Biochemist: The target is the molybdopterin synthase sulfur carrier subunit: MRVLVKIFGPKYFGLDTYDVITLVLDLKEGATVGDVMEELEKRYPGLRQKLLRGEEIIPMHDIWVNGRSIYFLQGLKTALAEGDVVQIIPPFGG

The starting antibody Fv, numbered sequentially along each chain (H: heavy, L: light, target unprefixed), is: VH: QVQLVQSGAEVKKPGASVKVSCKASGYTFTGYEIHWVRQAPGQGLEWMGYIDPRYGETKYNEKFKGKATMTSDTSASTAYMELSSLRSDDTAVYYCARMDIYYQVAMDYWGQGTTVTVSS VL: DIVMTQSPSTLSASVGDRVTITCKASQSVLEVLAWYQQKPGKAPKLLISDASKLQSGVPSRFSGSGSGTEFTLTISSLQPDDFATYFCQQGFYTPYTFGQGTKLEIK

Predicted starting complex, target first:
Amino acid sequence: MRVLVKIFGPKYFGLDTYDVITLVLDLKEGATVGDVMEELEKRYPGLRQKLLRGEEIIPMHDIWVNGRSIYFLQGLKTALAEGDVVQIIPPFGG
Amino acid sequence: QVQLVQSGAEVKKPGASVKVSCKASGYTFTGYEIHWVRQAPGQGLEWMGYIDPRYGETKYNEKFKGKATMTSDTSASTAYMELSSLRSDDTAVYYCARMDIYYQVAMDYWGQGTTVTVSS
Amino acid sequence: DIVMTQSPSTLSASVGDRVTITCKASQSVLEVLAWYQQKPGKAPKLLISDASKLQSGVPSRFSGSGSGTEFTLTISSLQPDDFATYFCQQGFYTPYTFGQGTKLEIK
Repeated sequence: MRVLVKIFGPKYFGLDTYDVITLVLDLKEGATVGDVMEELEKRYPGLRQKLLRGEEIIPMHDIWVNGRSIYFLQGLKTALAEGDVVQIIPPFGG
Repeated sequence: QVQLVQSGAEVKKPGASVKVSCKASGYTFTGYEIHWVRQAPGQGLEWMGYIDPRYGETKYNEKFKGKATMTSDTSASTAYMELSSLRSDDTAVYYCARMDIYYQVAMDYWGQGTTVTVSS
Repeated sequence: DIVMTQSPSTLSASVGDRVTITCKASQSVLEVLAWYQQKPGKAPKLLISDASKLQSGVPSRFSGSGSGTEFTLTISSLQPDDFATYFCQQGFYTPYTFGQGTKLEIK
């Protein structure tokens, strides 16, 4: 199962670029947003702690699936499908 | 400056094998996959597969599984592709190209190409 | 395998013309589409990644657009250096696949 991941504001997440990072991940069928976060943590150690506290998104940050916040879905348990776009959203305010 | 320099042209008989090298310079070799792309005379481009030099991990286009073997030598910053049991339809230019593991999904720098000619 | 179909296969144009080349995928590849330029006897050169991201050192007269199944490469004012063959490539599904190429010739 192939999904596209986009990381906005990568400098905030400790990544050395100002460009949006675009990754294609190959996940098992039935994979969730939580599985994406595990994969991203392998590639970028420390990313999870800049975005999550336990299983919840840190205030002012977000994770979107096809443009929709996982807050309005099933959080990290939100199931993904072939061709889904997962967007990692940095904080917008102070 | 990023460079990928490939080994020279090869002329082979059917049934032989050939090993093409791709030496990288000007960047951190382990930060990029090395992809192999072939171009038969007068034809388009065909993706063959890649090697990730961090762990020696490979992925092949099924069409070339068993035909091509991709390896790398991190200490020499060099990737290799071996073609076995050559046939006349393996005649092509073979390119290596790099792809950033983390930031894009396109091949930004290419080797000059290695012409492999298979004739009896 | 994802089939990438380019149109036209050959395009004749004059210096100064606006040129558009189209690439169609057999199923959605999202925005994971690159454009390459190739001159005779030389390796391909990356022009555009992620459908619209212009590579460093590529003249701003080149632009790309599209997503899903349809993509375009546009040259706003054709220059003598632009006569070459152009390829699109999808990178969302393996095996990665290229269009058959569009040869851009002097009219």

Structural biologist: Every structure and outcome here comes from computed predictions, not from measurement.

Biochemist: Would V to F at position L:32, with D to S at L:50, be preferred over the starting sequence?

Structural biologist: No, predicted binding is far worse. L:V32 rests against V24 and L:D50 grazes T22, whereas the variant has no reliable placement. The ring may be too bulky here. The start remains the parent sequence.

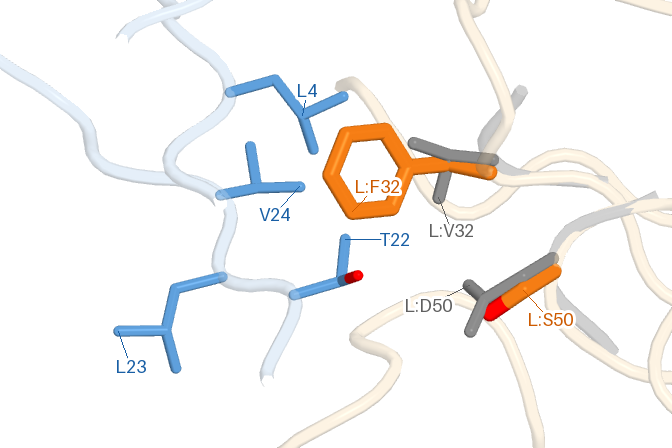
V to F at L:32 and D to S at L:50, overlaid on the parent pose, with old side chains gray, new ones orange, and target T22 and V24 blue. Throughout, dashed lines are the polar contacts of just the one model drawn; the text follows the consensus of the predictions, so the two can differ.

Biochemist: Is binding preserved with F to Q at position L:92 and Y to E at L:93?

Structural biologist: No, it's predicted to fall sharply. L:F92 lies against R2, V3, L4, V24 and G83, while L:Y93 contacts R2 and hydrogen-bonds to E82. The variant's pose is uncertain, but polar replacements plausibly sacrifice that aromatic packing.

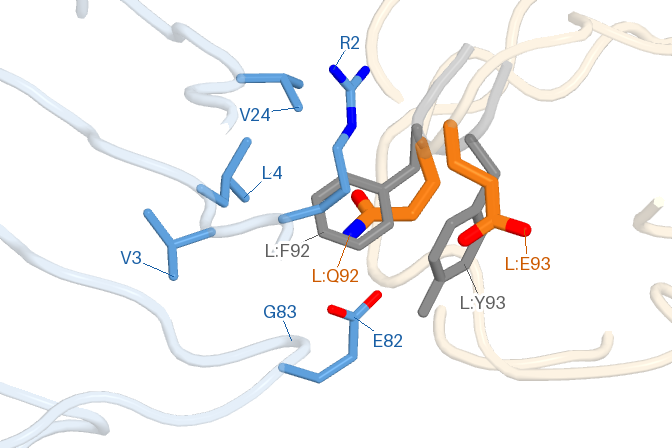
F to Q at L:92 and Y to E at L:93, overlaid on the parent pose near R2, L4 and E82.

Biochemist: Y to V at position H:103 and Y to D at L:93: stronger or weaker?

Structural biologist: Much weaker in the prediction, with no dependable pose. H:Y103 covers T17 and I21, which valine may not reach, and aspartate at L:93 could repel E82.

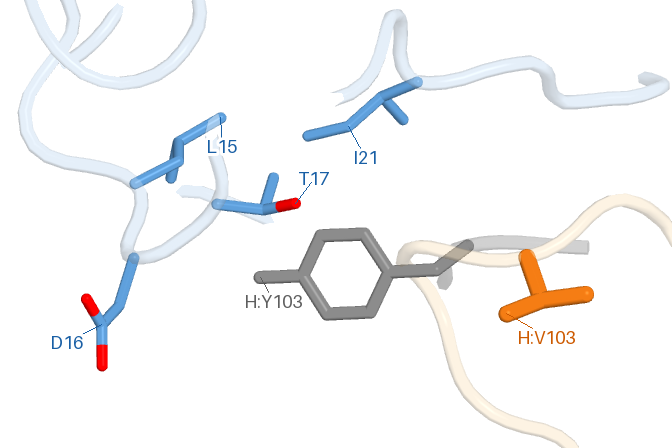
Y to V at H:103, beside T17 and I21.

Biochemist: Would V to D at position H:105, with V to L at L:32, be preferred?

Structural biologist: No, the parent sequence is expected to bind far better. Both valines sit by V24, with H:V105 only brushing it and T22. The variant can't be placed confidently; a charge or extra bulk may suit this hydrophobic spot poorly.

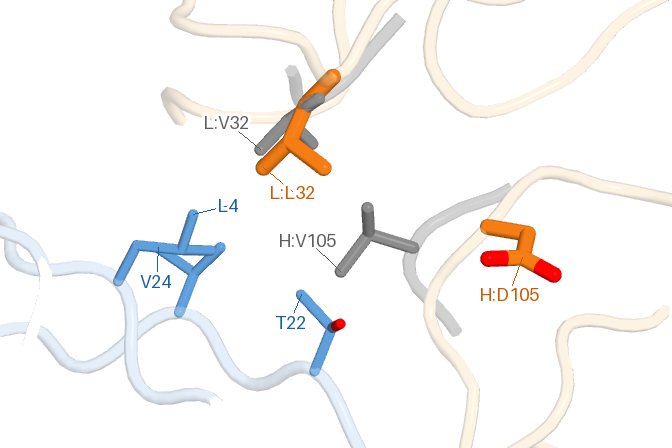
V to D at H:105 and V to L at L:32, near L4, T22 and V24.

Biochemist: Does binding survive V to M at position L:32 and D to S at L:50?

Structural biologist: It's reduced in the prediction, and no trustworthy pose shows what becomes of the V24 and T22 contacts. The loss is smaller than with phenylalanine alongside the same serine, perhaps because methionine can flex.

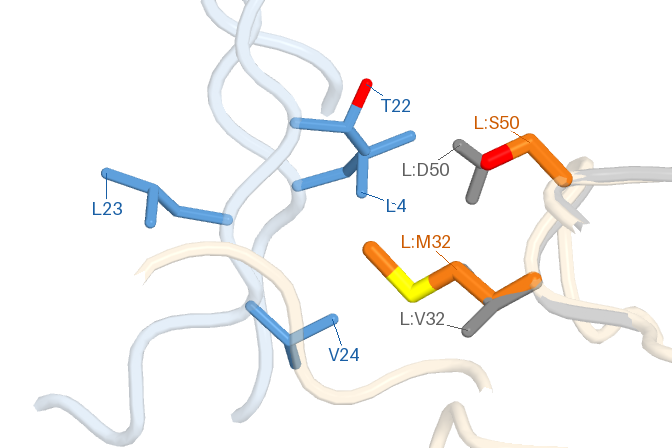
V to M at L:32 and D to S at L:50, overlaid on the parent pose near T22 and V24.

Biochemist: Stronger or weaker with Q to E at position H:104 and E to D at L:31?

Structural biologist: Stronger, as modelled, so this becomes the parent sequence. L:D31 keeps the salt bridge to K6 but leaves L4, and H:104 still only skims T22. Elsewhere, H:Y103 gains a backbone-to-backbone hydrogen bond with T22, L:D50 settles against T22, and L:Y96 hydrogen-bonds to R2. The shorter acid may let the loops sit closer, though neither swap is tested alone.

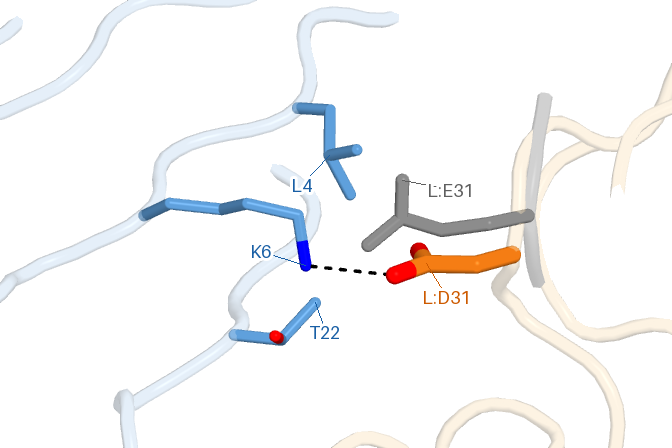
E to D at L:31, with L4, K6 and T22.

Biochemist: Would D to S at position H:100, with V to P at H:105, be preferred over that new parent sequence?

Structural biologist: Yes, it's predicted to bind better, and both swaps carry forward. Neither residue at H:100 holds a target contact. In the parent, H:V105 touches L23 and V24; proline meets T22 and V24. L:V32 also reaches L4, and L:D50 hydrogen-bonds to T22. Proline may steady the loop, but removing the acid could matter too.

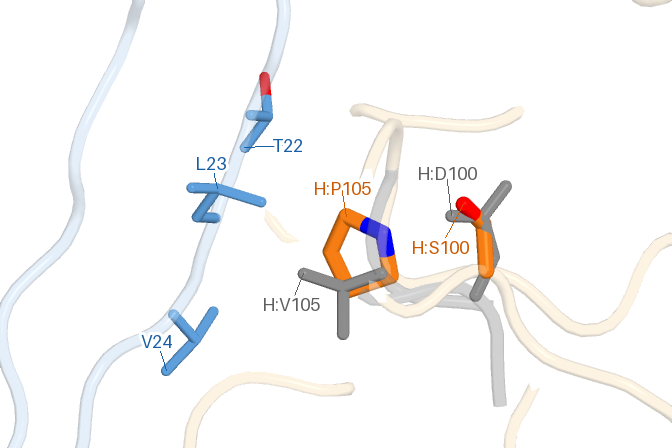
V to P at H:105 and D to S at H:100, with T22, L23 and V24.

Biochemist: Is binding preserved with G to N at position H:31 and T to E at L:94?

Structural biologist: No, computed binding drops greatly. H:31 has no stable contact either way, and L:94 stays at the fringe of R2. L:Y93 loses its packing against E82, possibly because the new acid next door repels E82. The contacts hardly explain so large a drop.

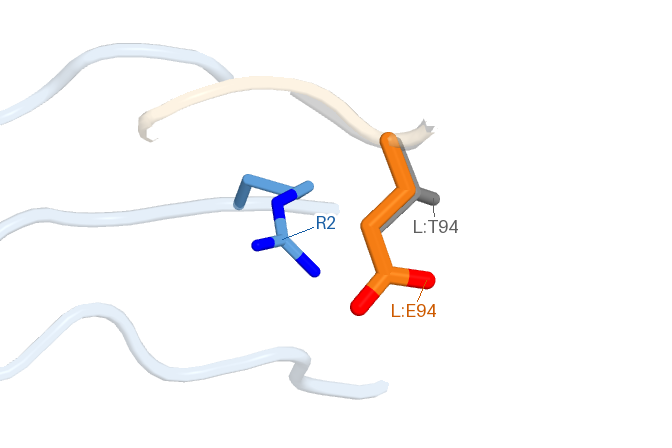
T to E at L:94, beside R2.

Biochemist: D to E at position L:31 and T to E at L:94: stronger or weaker?

Structural biologist: Far weaker, by prediction. L:E31 keeps the K6 bridge and regains L4, and L:E94 turns a glancing contact with R2 into a salt bridge, yet H:P105 loses V24. L:E94, shared with the previous round, is a suspect but isn't isolated.

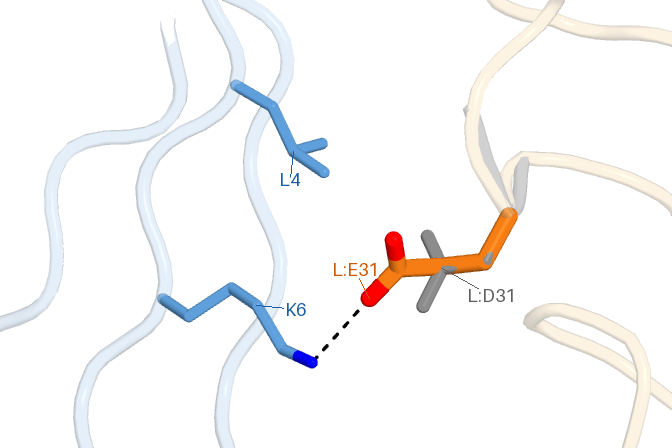
D to E at L:31, beside L4 and K6.

Biochemist: Would Y to V at position H:102, with Y to M at H:103, be preferred?

Structural biologist: No, the parent sequence has better predicted binding. Methionine retains the contacts with T17, I21 and T22. Valine keeps the packing and backbone hydrogen bond with Y44 but loses R43, suggesting that the ring's reach matters.

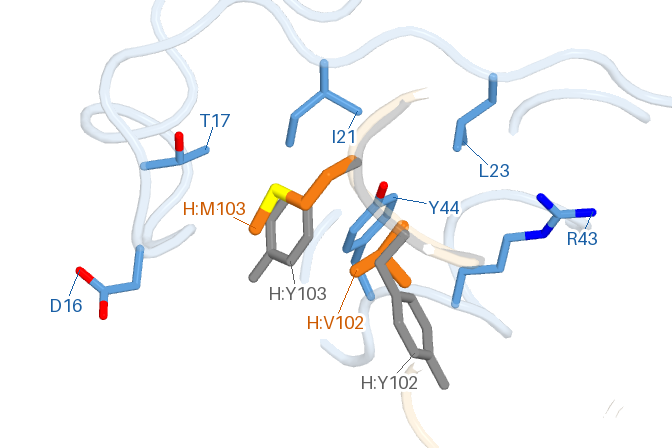
Y to V at H:102 and Y to M at H:103, with T17, I21, R43 and Y44.

Biochemist: Is binding preserved with Y to F at position H:103 and F to L at L:92?

Structural biologist: No, it's predicted to fall steeply, leaving no reliable pose. Leucine may not span the patch from R2 to V24 as the flat ring does, though losing the hydroxyl at H:103 could also contribute.

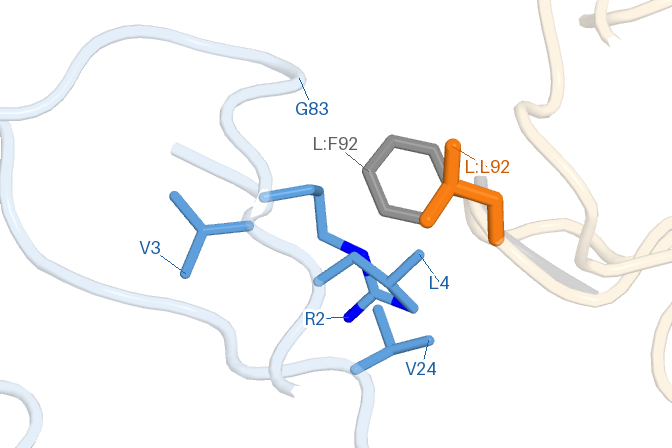
F to L at L:92, overlaid on the parent pose near R2, L4 and V24.

Biochemist: Y to E at position H:103 and D to F at L:31: stronger or weaker?

Structural biologist: Much weaker, as computed, and the placement is uncertain. Phenylalanine cannot replace the salt bridge to K6, and glutamate probably makes a poor partner for hydrophobic I21.

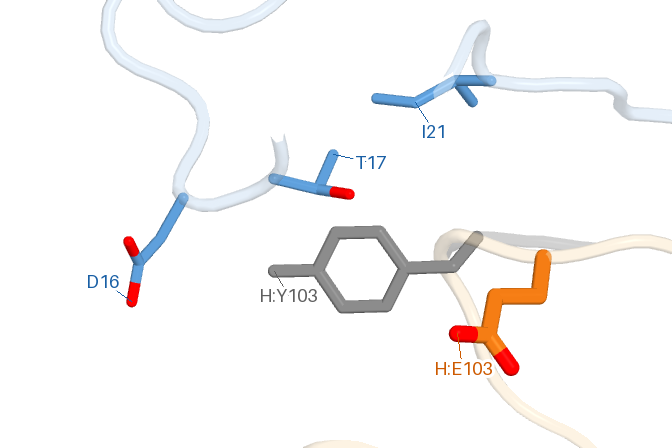
Y to E at H:103, near D16, T17 and I21.

Biochemist: Would Y to V at position H:103, with F to Q at L:92, be preferred?

Structural biologist: No, expected binding is far worse, with no settled pose. The rings over I21 and L4 both go, likely weakening two packing sites at once.

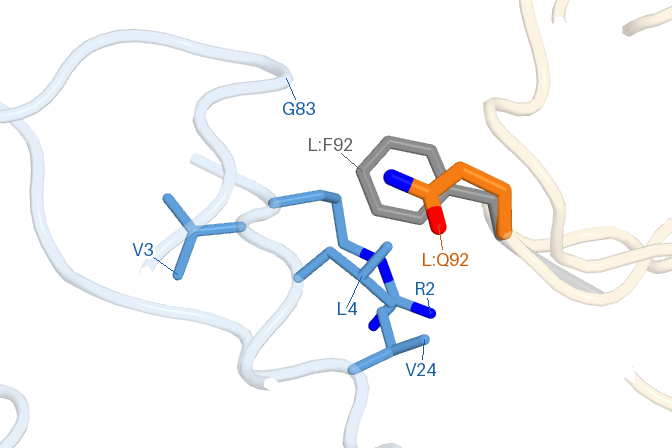
F to Q at L:92, overlaid on the parent pose near R2, L4 and V24.

Biochemist: Is binding preserved with Y to F at position H:102 and Y to H at H:103?

Structural biologist: No, it's greatly reduced in the prediction. Phenylalanine still lies against R43 and Y44, but the backbone hydrogen bond to Y44 goes. Histidine leaves T17 and I21 and only grazes T22 and L23, while the backbone bond with T22 passes to H:E104. The smaller, more polar ring may let the loop shift.

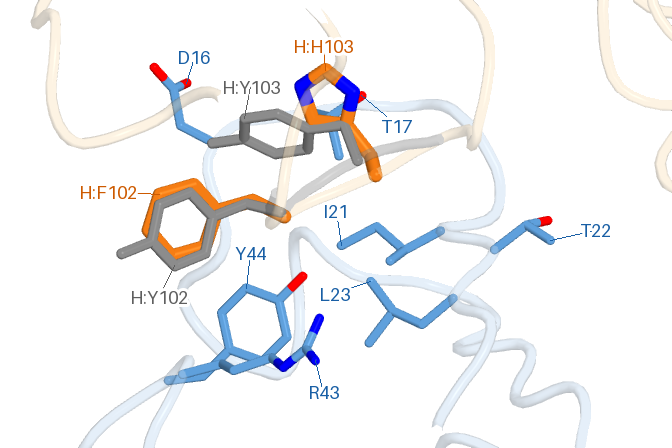
Y to F at H:102 and Y to H at H:103, with I21, T22, R43 and Y44.

Biochemist: Stronger or weaker with L to H at position L:30 and F to R at L:92?

Structural biologist: Far weaker, as modelled, without a dependable placement. Both original side chains rest on L4. Polar replacements probably suit it poorly, and arginine could repel R2.

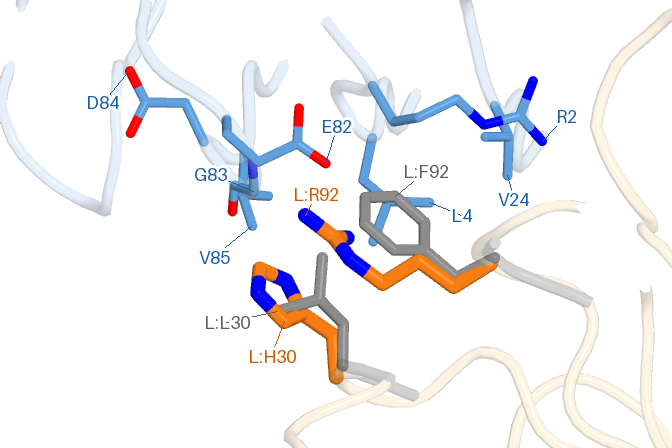
L to H at L:30 and F to R at L:92, overlaid on the parent pose near R2 and L4.

Biochemist: Would D to Y at position L:50, with Y to K at L:93, be preferred?

Structural biologist: No, predicted binding is much worse and the pose unresolved. Tyrosine may crowd T22, where aspartate hydrogen-bonds, and lysine puts a positive charge where a ring lies against R2.

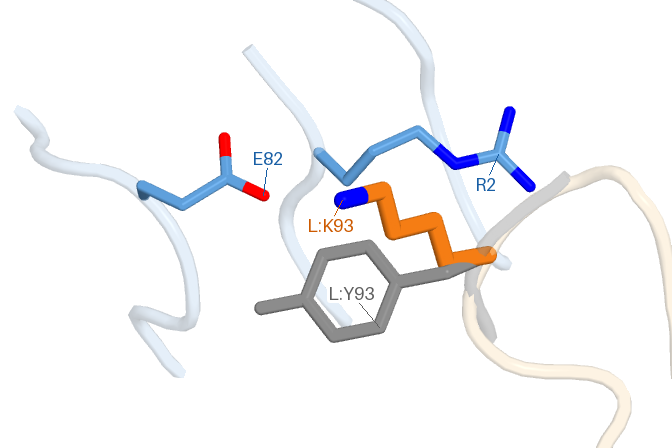
Y to K at L:93, overlaid on the parent pose beside R2 and E82.

Biochemist: Does binding survive F to M at position L:92 and Y to L at L:93?

Structural biologist: It drops sharply in the prediction, with no trustworthy pose. Both replacements are hydrophobic, which suggests the surface around R2 needs aromatic shape as well.

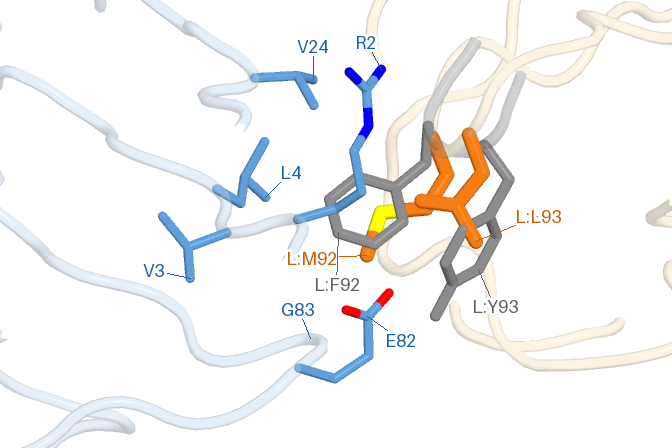
F to M at L:92 and Y to L at L:93, overlaid on the parent pose near R2, L4 and E82.

Biochemist: Which design is best overall?

Structural biologist: The one from round seven, carrying H:S100, H:E104, H:P105 and L:D31. It has a confidently modelled interface and is predicted to bind far better than the start: VH: QVQLVQSGAEVKKPGASVKVSCKASGYTFTGYEIHWVRQAPGQGLEWMGYIDPRYGETKYNEKFKGKATMTSDTSASTAYMELSSLRSDDTAVYYCARMSIYYEPAMDYWGQGTTVTVSS VL: DIVMTQSPSTLSASVGDRVTITCKASQSVLDVLAWYQQKPGKAPKLLISDASKLQSGVPSRFSGSGSGTEFTLTISSLQPDDFATYFCQQGFYTPYTFGQGTKLEIK

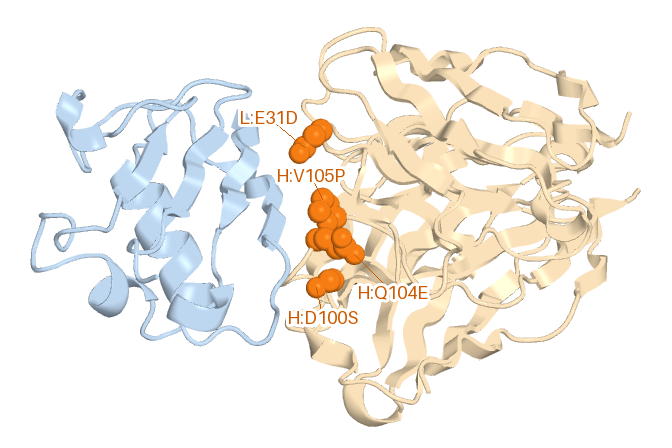
The final complex, target pale blue and binder pale orange, with side chains that differ from the start as orange spheres.

Biochemist: What does this target want from a binder?

Structural biologist: The predictions favor aromatic rings at two sites: L:F92 and L:Y93 around R2, and H:Y102 and H:Y103 against R43, Y44, T17 and I21. Compact L:V32 and H:P105 suit V24, and hydrophobic L:L30 covers L4. Short acids at L:31 and L:50 meet K6 and T22, while L:K53 pairs with D19.

Every swap comes paired, so single-position lessons are inferences. Still, the predictions argue against replacing those rings, enlarging L:32, or putting an acid at H:105 or L:94, even when it offers a new salt bridge.